The nanobody in this design run covers a patch of beta strands near the C-terminus of an archaeal RNA 2',3'-cyclic phosphodiesterase, along with part of a neighboring helix. The strands present a mix of nonpolar, polar and charged side chains, while the helix contributes acidic ones.

Target sequence: MDVRTFVSIPIPNTSGLDPFMRDLKGIRGIKPSPTAQMHITLKFIGDIPEEKVDVVEECVLKSVSGISKGRISVKGTGAFPNQKAPRIIWAGVETSLPLEKMSADIGSRLEAEGIPFDTKPFKPHITVARVEGRPDISRILHNYSATEFASFICPAVLIMKSELSPKGATHTIMRMCELR

Starting nanobody: QVQLQESGGGLVQAGGSLRLSCTTSGFTRRILLVSWFRQAPGEEREFVGAITLGLGSTDYADSVKGRFTISRDNAKNTFYLQMNSLKTEDTAVYYCAAARGVPPNYRGQEVYDYWGQGTQVTVSS

Predicted structure:
Amino acid sequence: MDVRTFVSIPIPNTSGLDPFMRDLKGIRGIKPSPTAQMHITLKFIGDIPEEKVDVVEECVLKSVSGISKGRISVKGTGAFPNQKAPRIIWAGVETSLPLEKMSADIGSRLEAEGIPFDTKPFKPHITVARVEGRPDISRILHNYSATEFASFICPAVLIMKSELSPKGATHTIMRMCELR
Amino acid sequence: QVQLQESGGGLVQAGGSLRLSCTTSGFTRRILLVSWFRQAPGEEREFVGAITLGLGSTDYADSVKGRFTISRDNAKNTFYLQMNSLKTEDTAVYYCAAARGVPPNYRGQEVYDYWGQGTQVTVSS
Repeated sequence: MDVRTFVSIPIPNTSGLDPFMRDLKGIRGIKPSPTAQMHITLKFIGDIPEEKVDVVEECVLKSVSGISKGRISVKGTGAFPNQKAPRIIWAGVETSLPLEKMSADIGSRLEAEGIPFDTKPFKPHITVARVEGRPDISRILHNYSATEFASFICPAVLIMKSELSPKGATHTIMRMCELR
Repeated sequence: QVQLQESGGGLVQAGGSLRLSCTTSGFTRRILLVSWFRQAPGEEREFVGAITLGLGSTDYADSVKGRFTISRDNAKNTFYLQMNSLKTEDTAVYYCAAARGVPPNYRGQEVYDYWGQGTQVTVSS
């Protein structure tokens, strides 16, 4: 049985995003993400055999070995690919944790194990909404450009399963790889 | 492979308190979720509360929220259900259960791989 797998950092309290999400809901074409599912994706893997999840866990454990727990600040806003033609609206990430190195190390170890994964360049972010059409979001992004939505200590890196249903995606934690 | 054993049940007056324990043993690696359920005579098992391991997140059924607290003693591989302000409606057999993942439907008994034998709690008026 294949499981749609990704590696993430959870956001323990998303209530600080509520004003931003409320303003976004007022704009036609904005599809808000469920706040309970918000996360920072370190590596998207995709469909793999369920028995390979143990190999993914070993790759992640080795990649975060020796990395201490650290603070993450959810701050600022942006859009992919850009504000003029947005498809994804995001909240930014500020941290001294070496997220870029962690993501790269996970990728290298997965490759060595023959596990395919998404090779897009890593930019730490939290997807807060998807965009249809061409709404003007520049004012709202500017209004929240310096806002700190949350600050927390990152305790672990999670290995997640994503399942599609008529009600949207659901996420299951399959593994927890604790930081030091 | 994993064994769960509840203890601490008994008879208590309404308004009183009781603490249940769930001791885990055996091959407990990758247990990520421990929950309490209860079953009154003639009824289905119902969710009481859950704790996720590692993150420490808790969730409670509305009927017990504010009165019951789940905690863990890592040194003893033991999970507790502290039950305060007990009501006669809390009378039931209480079960601890464990799972190797944290699915979103964890309030459903079907997601748990391991179950204890249960401990009787009787709340008298």

Residues are numbered sequentially along each chain, without an antibody numbering scheme. All structures and outcomes here are computed predictions, and real binding may differ. Each round applies script-chosen changes to the running best.

## Round 1: L32D

The binder's Leu32, in CDR1, rests against the target's Ile173, Met174, Arg175 and Met176. With L32D, the design ranks lower than the start, which remains the running best. The variant cannot be placed reliably on the target, probably because burying a charge on this largely nonpolar stretch is costly.

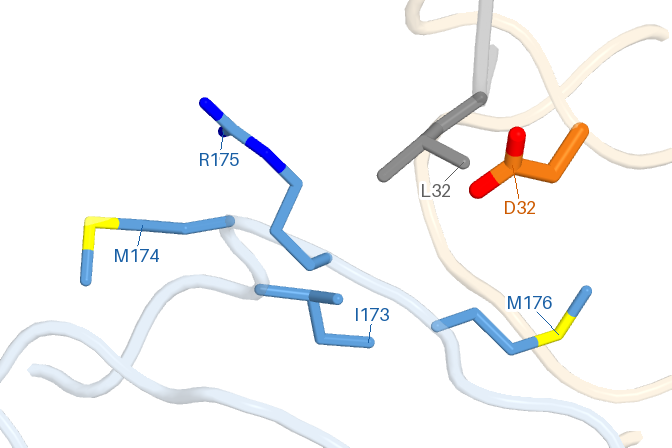
L32D beside target Ile173 to Met176, with the old side chain in gray, the new one in orange and target residues in blue. The close-ups each come from a single predicted structure, whose polar contacts are dashed; only those that persist from model to model count as bonds in the text.

## Round 2: G101I

In CDR3, Gly101 only grazes target Ile173. G101I ranks far higher and becomes the running best. Ile101 now packs against target Thr172, suggesting that its branched side chain fills space that glycine leaves empty. It may also stiffen the loop.

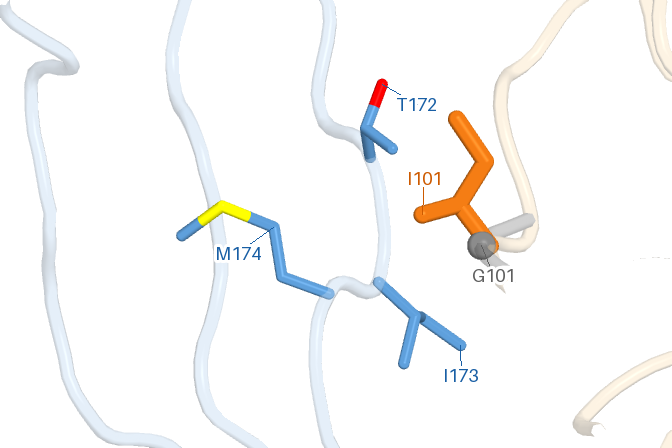
G101I with target Thr172, Ile173 and Met174.

## Round 3: G54L and P104L

G54L replaces a CDR2 glycine that skims target Pro155, Met176 and Glu178. P104L replaces a CDR3 proline that brushes target Thr170, His171 and Thr172. The pair is far inferior to the running best by the score and is dropped. No dependable binding pose emerges. Crowding at 54 or a loosened CDR3 could be responsible.

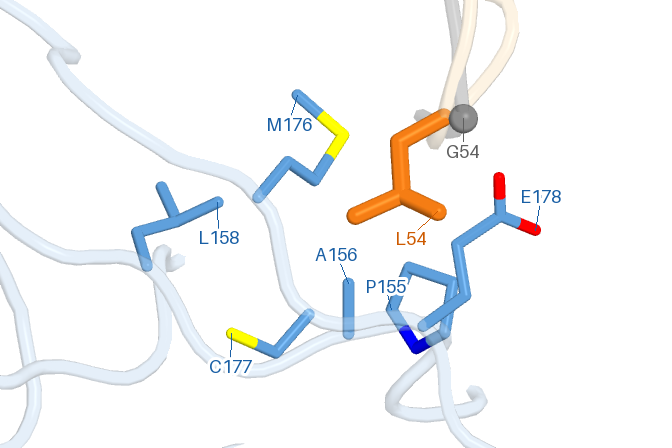
G54L laid onto the earlier pose, near target Pro155, Leu158, Met176 and Glu178.

## Round 4: R29S

Arg29 in CDR1 forms a salt bridge with Glu57 on the target's helix. R29S ranks far lower, so arginine stays. The predicted complex becomes uncertain, plausibly because short, neutral serine cannot replace that charge pairing.

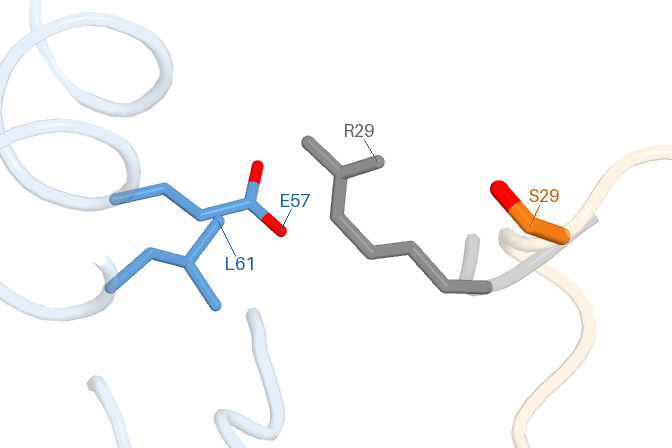
R29S overlaid on the earlier pose, with target Glu57 and Leu61.

## Round 5: L32P and I101L

L32P alters the binder leucine lying on target Ile173, Arg175 and Met176, while I101L reshapes the side chain on target Thr172. Together they rank far lower, and neither is kept. The binder has no convincing placement. Proline may distort CDR1, though the shifted branch at 101 could also contribute.

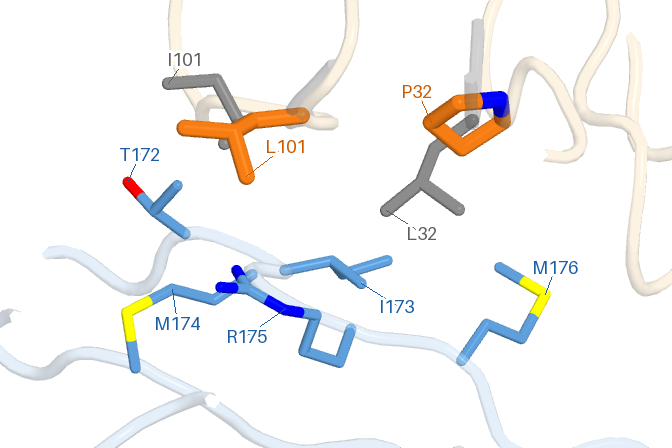
L32P and I101L laid onto the earlier pose, along target Thr172 to Met176.

## Round 6: R30Y

CDR1's Arg30 makes salt bridges with target Asp54 and Glu57, and leans on target Arg175 despite their like charges. By the score, R30Y is far inferior, and the running best stands. The variant's pose is unresolved. Tyrosine offers bulk but no positive charge, so lost attraction to the acidic helix is a likely cause.

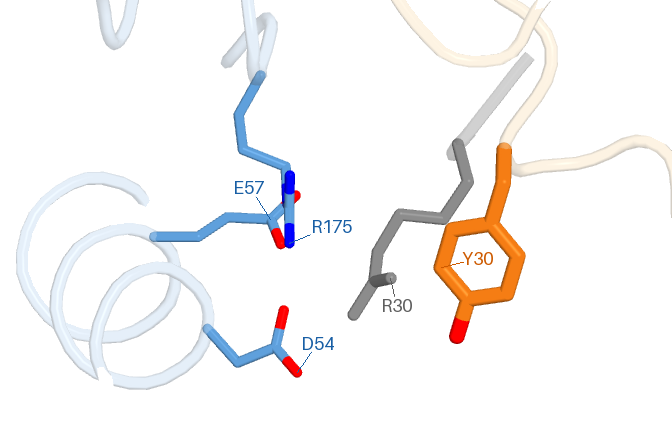
R30Y overlaid on the earlier pose, with target Asp54, Glu57 and Arg175.

## Round 7: L32N and I101L

L32N puts a small amide where the binder's leucine meets target Ile173, Arg175 and Met176, and I101L again changes the residue on target Thr172. This combination ranks far lower and is discarded. It yields no trustworthy pose. That fits a preference for nonpolar surface at 32, but the two effects cannot be separated.

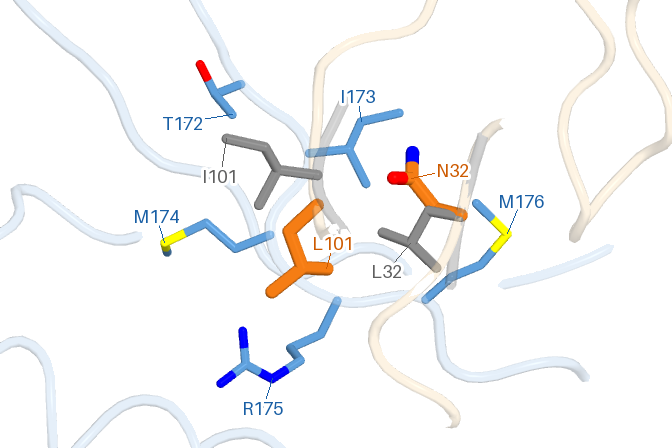
L32N and I101L laid onto the earlier pose, beside target Thr172 to Met176.

## Round 8: T52I and G54V

T52I and G54V both fall in CDR2, where Thr52 just reaches target Met176 and Gly54 lightly contacts target Pro155, Met176 and Glu178. The design ranks higher, and both changes carry forward.

Val54 settles against target Leu158 and Met176, while Ile52 makes no consistent contact and the binder's Leu55 loses its packing on Met176. Valine's hydrophobic contacts are a plausible explanation, although Ile52 could help by shaping the loop.

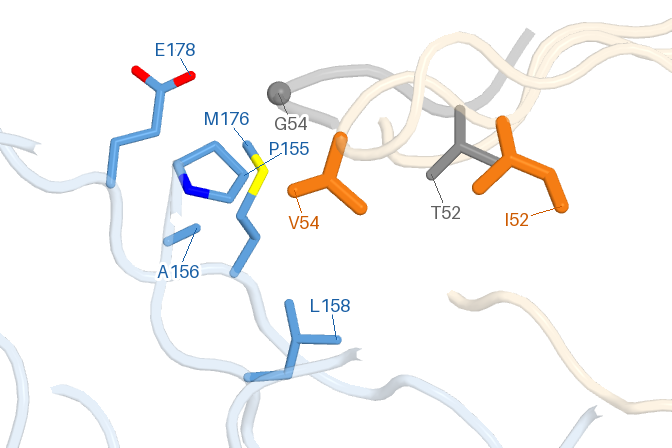
T52I and G54V near target Pro155, Leu158, Met176 and Glu178.

## Round 9: L32Y

L32Y brings an aromatic ring to the binder position resting on target Ile173, Arg175 and Met176. It ranks about level with the running best, which keeps Leu32.

Tyr32 packs against target Arg175 and Met176 and hydrogen-bonds to the Met176 backbone. In CDR2, Val54 trades target Leu158 for Glu178, and Leu55 picks up target Leu158 and Met176. The binder's Pro104 loses target His171. Tyrosine's ring apparently supplies enough nonpolar surface to stand in for leucine.

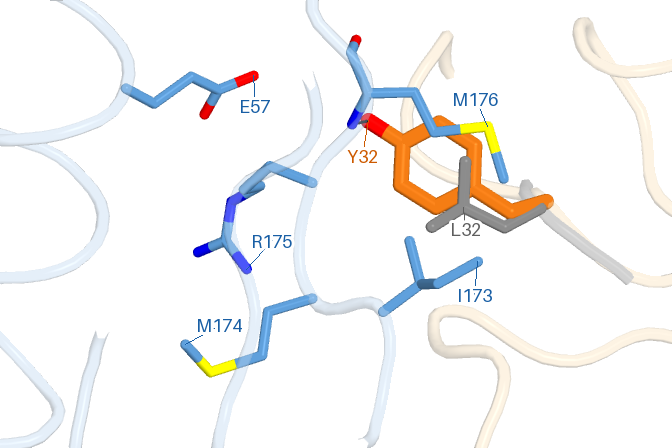
L32Y with target Glu57 and Ile173 to Met176.

## Round 10: V54W and P104Y

V54W enlarges the binder valine on target Leu158 and Met176, and P104Y replaces the proline now resting on target Thr170 and His171. The result is inferior by the score and is set aside.

Trp54 keeps valine's partners and adds target Pro10, Pro155 and Ala156, while the binder's Leu55 shifts from target Pro10 to Pro12 and Pro155. Tyr104 retains only target Thr170. The wider CDR2 contact may bring strain, or losing the proline may outweigh it.

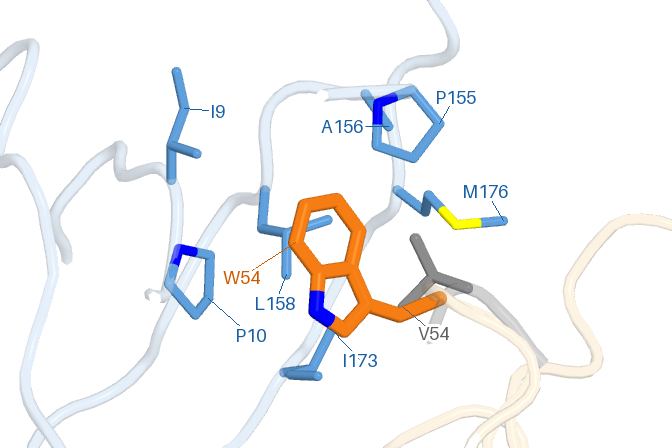
V54W among target Pro10, Pro155, Ala156, Leu158 and Met176.

## Round 11: R30Q and L32Q

R30Q neutralizes the CDR1 arginine paired with target Asp54 and Glu57, and L32Q replaces the leucine on target Ile173, Arg175 and Met176. The design ranks far lower, leaving the running best unchanged. No reliable complex is predicted, perhaps because charge pairing and hydrophobic packing suffer together.

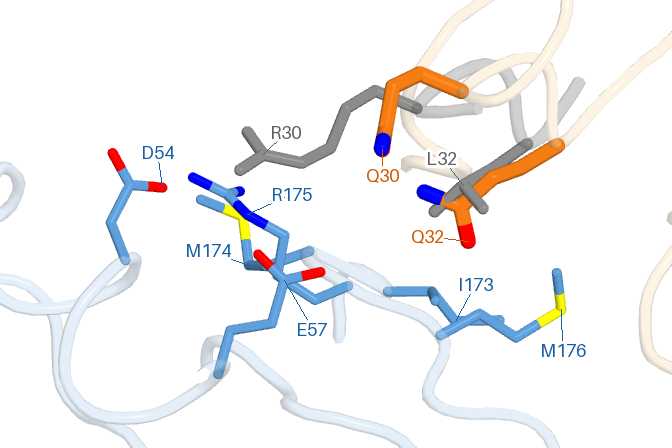
R30Q and L32Q with target Asp54, Glu57 and Ile173 to Met176.

## Round 12: V54A and L55E

In CDR2, V54A trims the valine on target Leu158 and Met176, and L55E puts an acid in place of the leucine on target Pro10. The pair ranks lower and is not kept.

Ala54 holds the same partners, but Glu55 only brushes target Pro10 and Ile173. The binder's Arg29 regains its salt bridge to target Glu57, which comes and goes between models. Reduced hydrophobic surface in CDR2 may explain the drop.

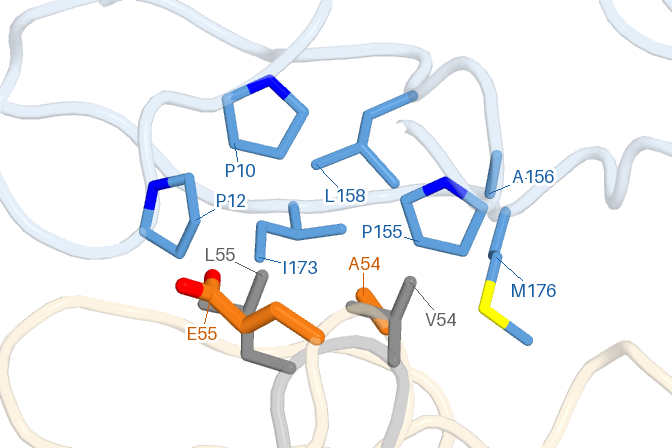
V54A and L55E near target Pro10, Leu158, Ile173 and Met176.

## Round 13: I101H and V102F

I101H changes the CDR3 residue on target Thr172. V102F enlarges its neighbor, which packs against target Ile173 and shares a backbone-to-backbone hydrogen bond with it. By the score this design is far inferior, and it is dropped. Its placement is uncertain, and either ring might keep the two backbones from pairing.

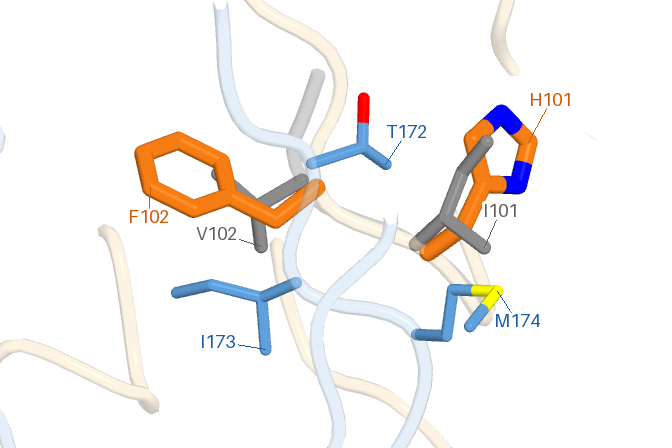
I101H and V102F laid onto the earlier pose, with target Thr172, Ile173 and Met174.

## Round 14: R100K and G108R

R100K and G108R alter CDR3, where Arg100 has only a glancing contact with target Met174 and Gly108 has no stable partner on the target. The pair is superior by the score and becomes the running best.

Lys100 and Arg108 engage the target no more than their predecessors, so their own contacts do not explain the gain. The effect may be indirect: the binder's Arg29 pairs with target Glu57, Val54 swaps target Leu158 for Glu178, and Leu55 returns to target Met176.

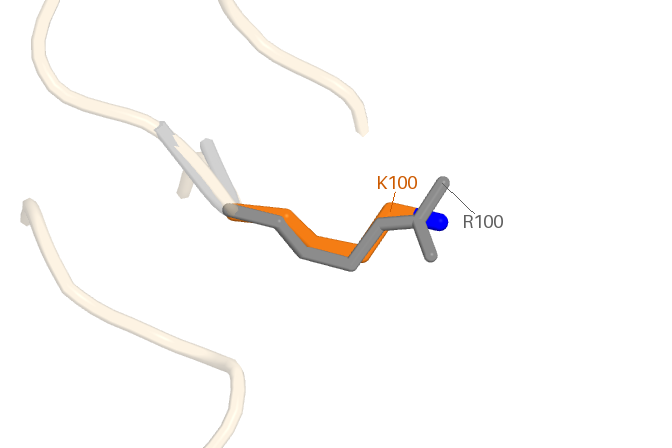
R100K, with no target residue close enough to be drawn.

## Round 15: P103V and P104Y

P103V and P104Y replace consecutive CDR3 prolines that sit on target Thr172 and His171, respectively. The variant ranks far lower, so both prolines stay.

Val103 still meets target Thr172, Tyr104 lies on target Thr170 instead of His171, and the binder's Leu32 loses target Arg175. The prolines may hold the loop in a shape suited to the strand.

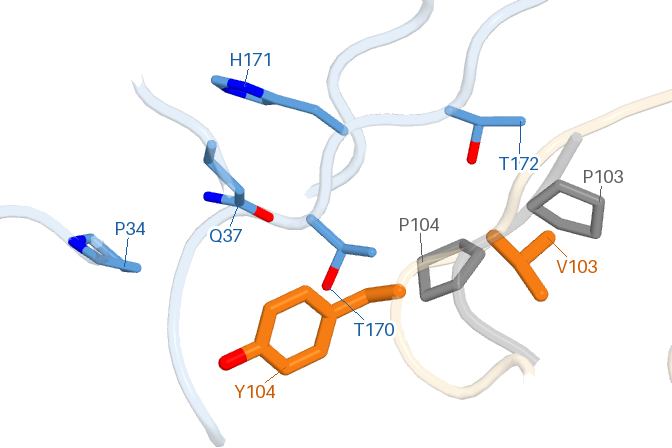
P103V and P104Y with target Pro34, Gln37 and Thr170 to Thr172.

## What the predictions favor

The best design overall comes from round 14 and carries T52I, G54V, R100K, G101I and G108R. It ranks far higher than the start, with a confidently predicted interface.

Final nanobody: QVQLQESGGGLVQAGGSLRLSCTTSGFTRRILLVSWFRQAPGEEREFVGAIILVLGSTDYADSVKGRFTISRDNAKNTFYLQMNSLKTEDTAVYYCAAAKIVPPNYRRQEVYDYWGQGTQVTVSS

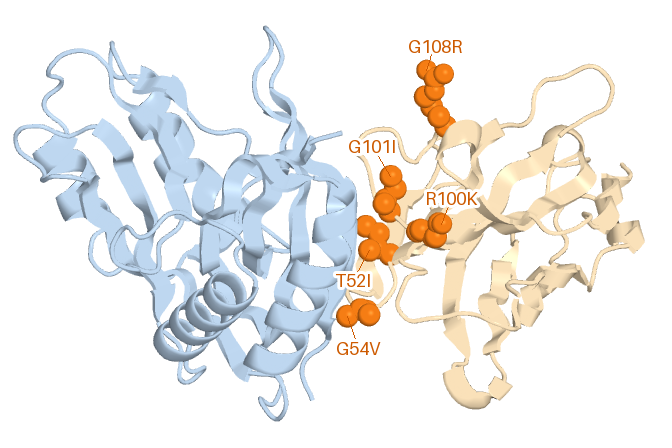
The final complex, with the target in pale blue, the binder in pale orange and side chains that differ from the start as orange spheres.

The predictions favor a binder that lays nonpolar side chains along the target strand from His171 to Met176. In CDR3, that means Ile101 on target Thr172 and Met174, the only gain traced to a single change, and Val102 pairing its backbone with target Ile173. The binder's Pro103 and Pro104 continue the contact over target Thr172 and His171. In CDR2, Val54 and Leu55 cover target Met176, though neither position is tested alone.

In CDR1, the models favor leucine at 32, with tyrosine about as good, and arginines at 29 and 30 near the acidic helix. Only Arg29 keeps a salt bridge in the final model, but replacing either ranks far lower.

The clearest things to avoid are removing those positive charges and putting an acid at binder position 32. Paired changes also argue, less directly, against amides or proline at 32, rings at 101 and 102, an acid at 55, residues bulkier than valine at 54, and loss of the CDR3 prolines.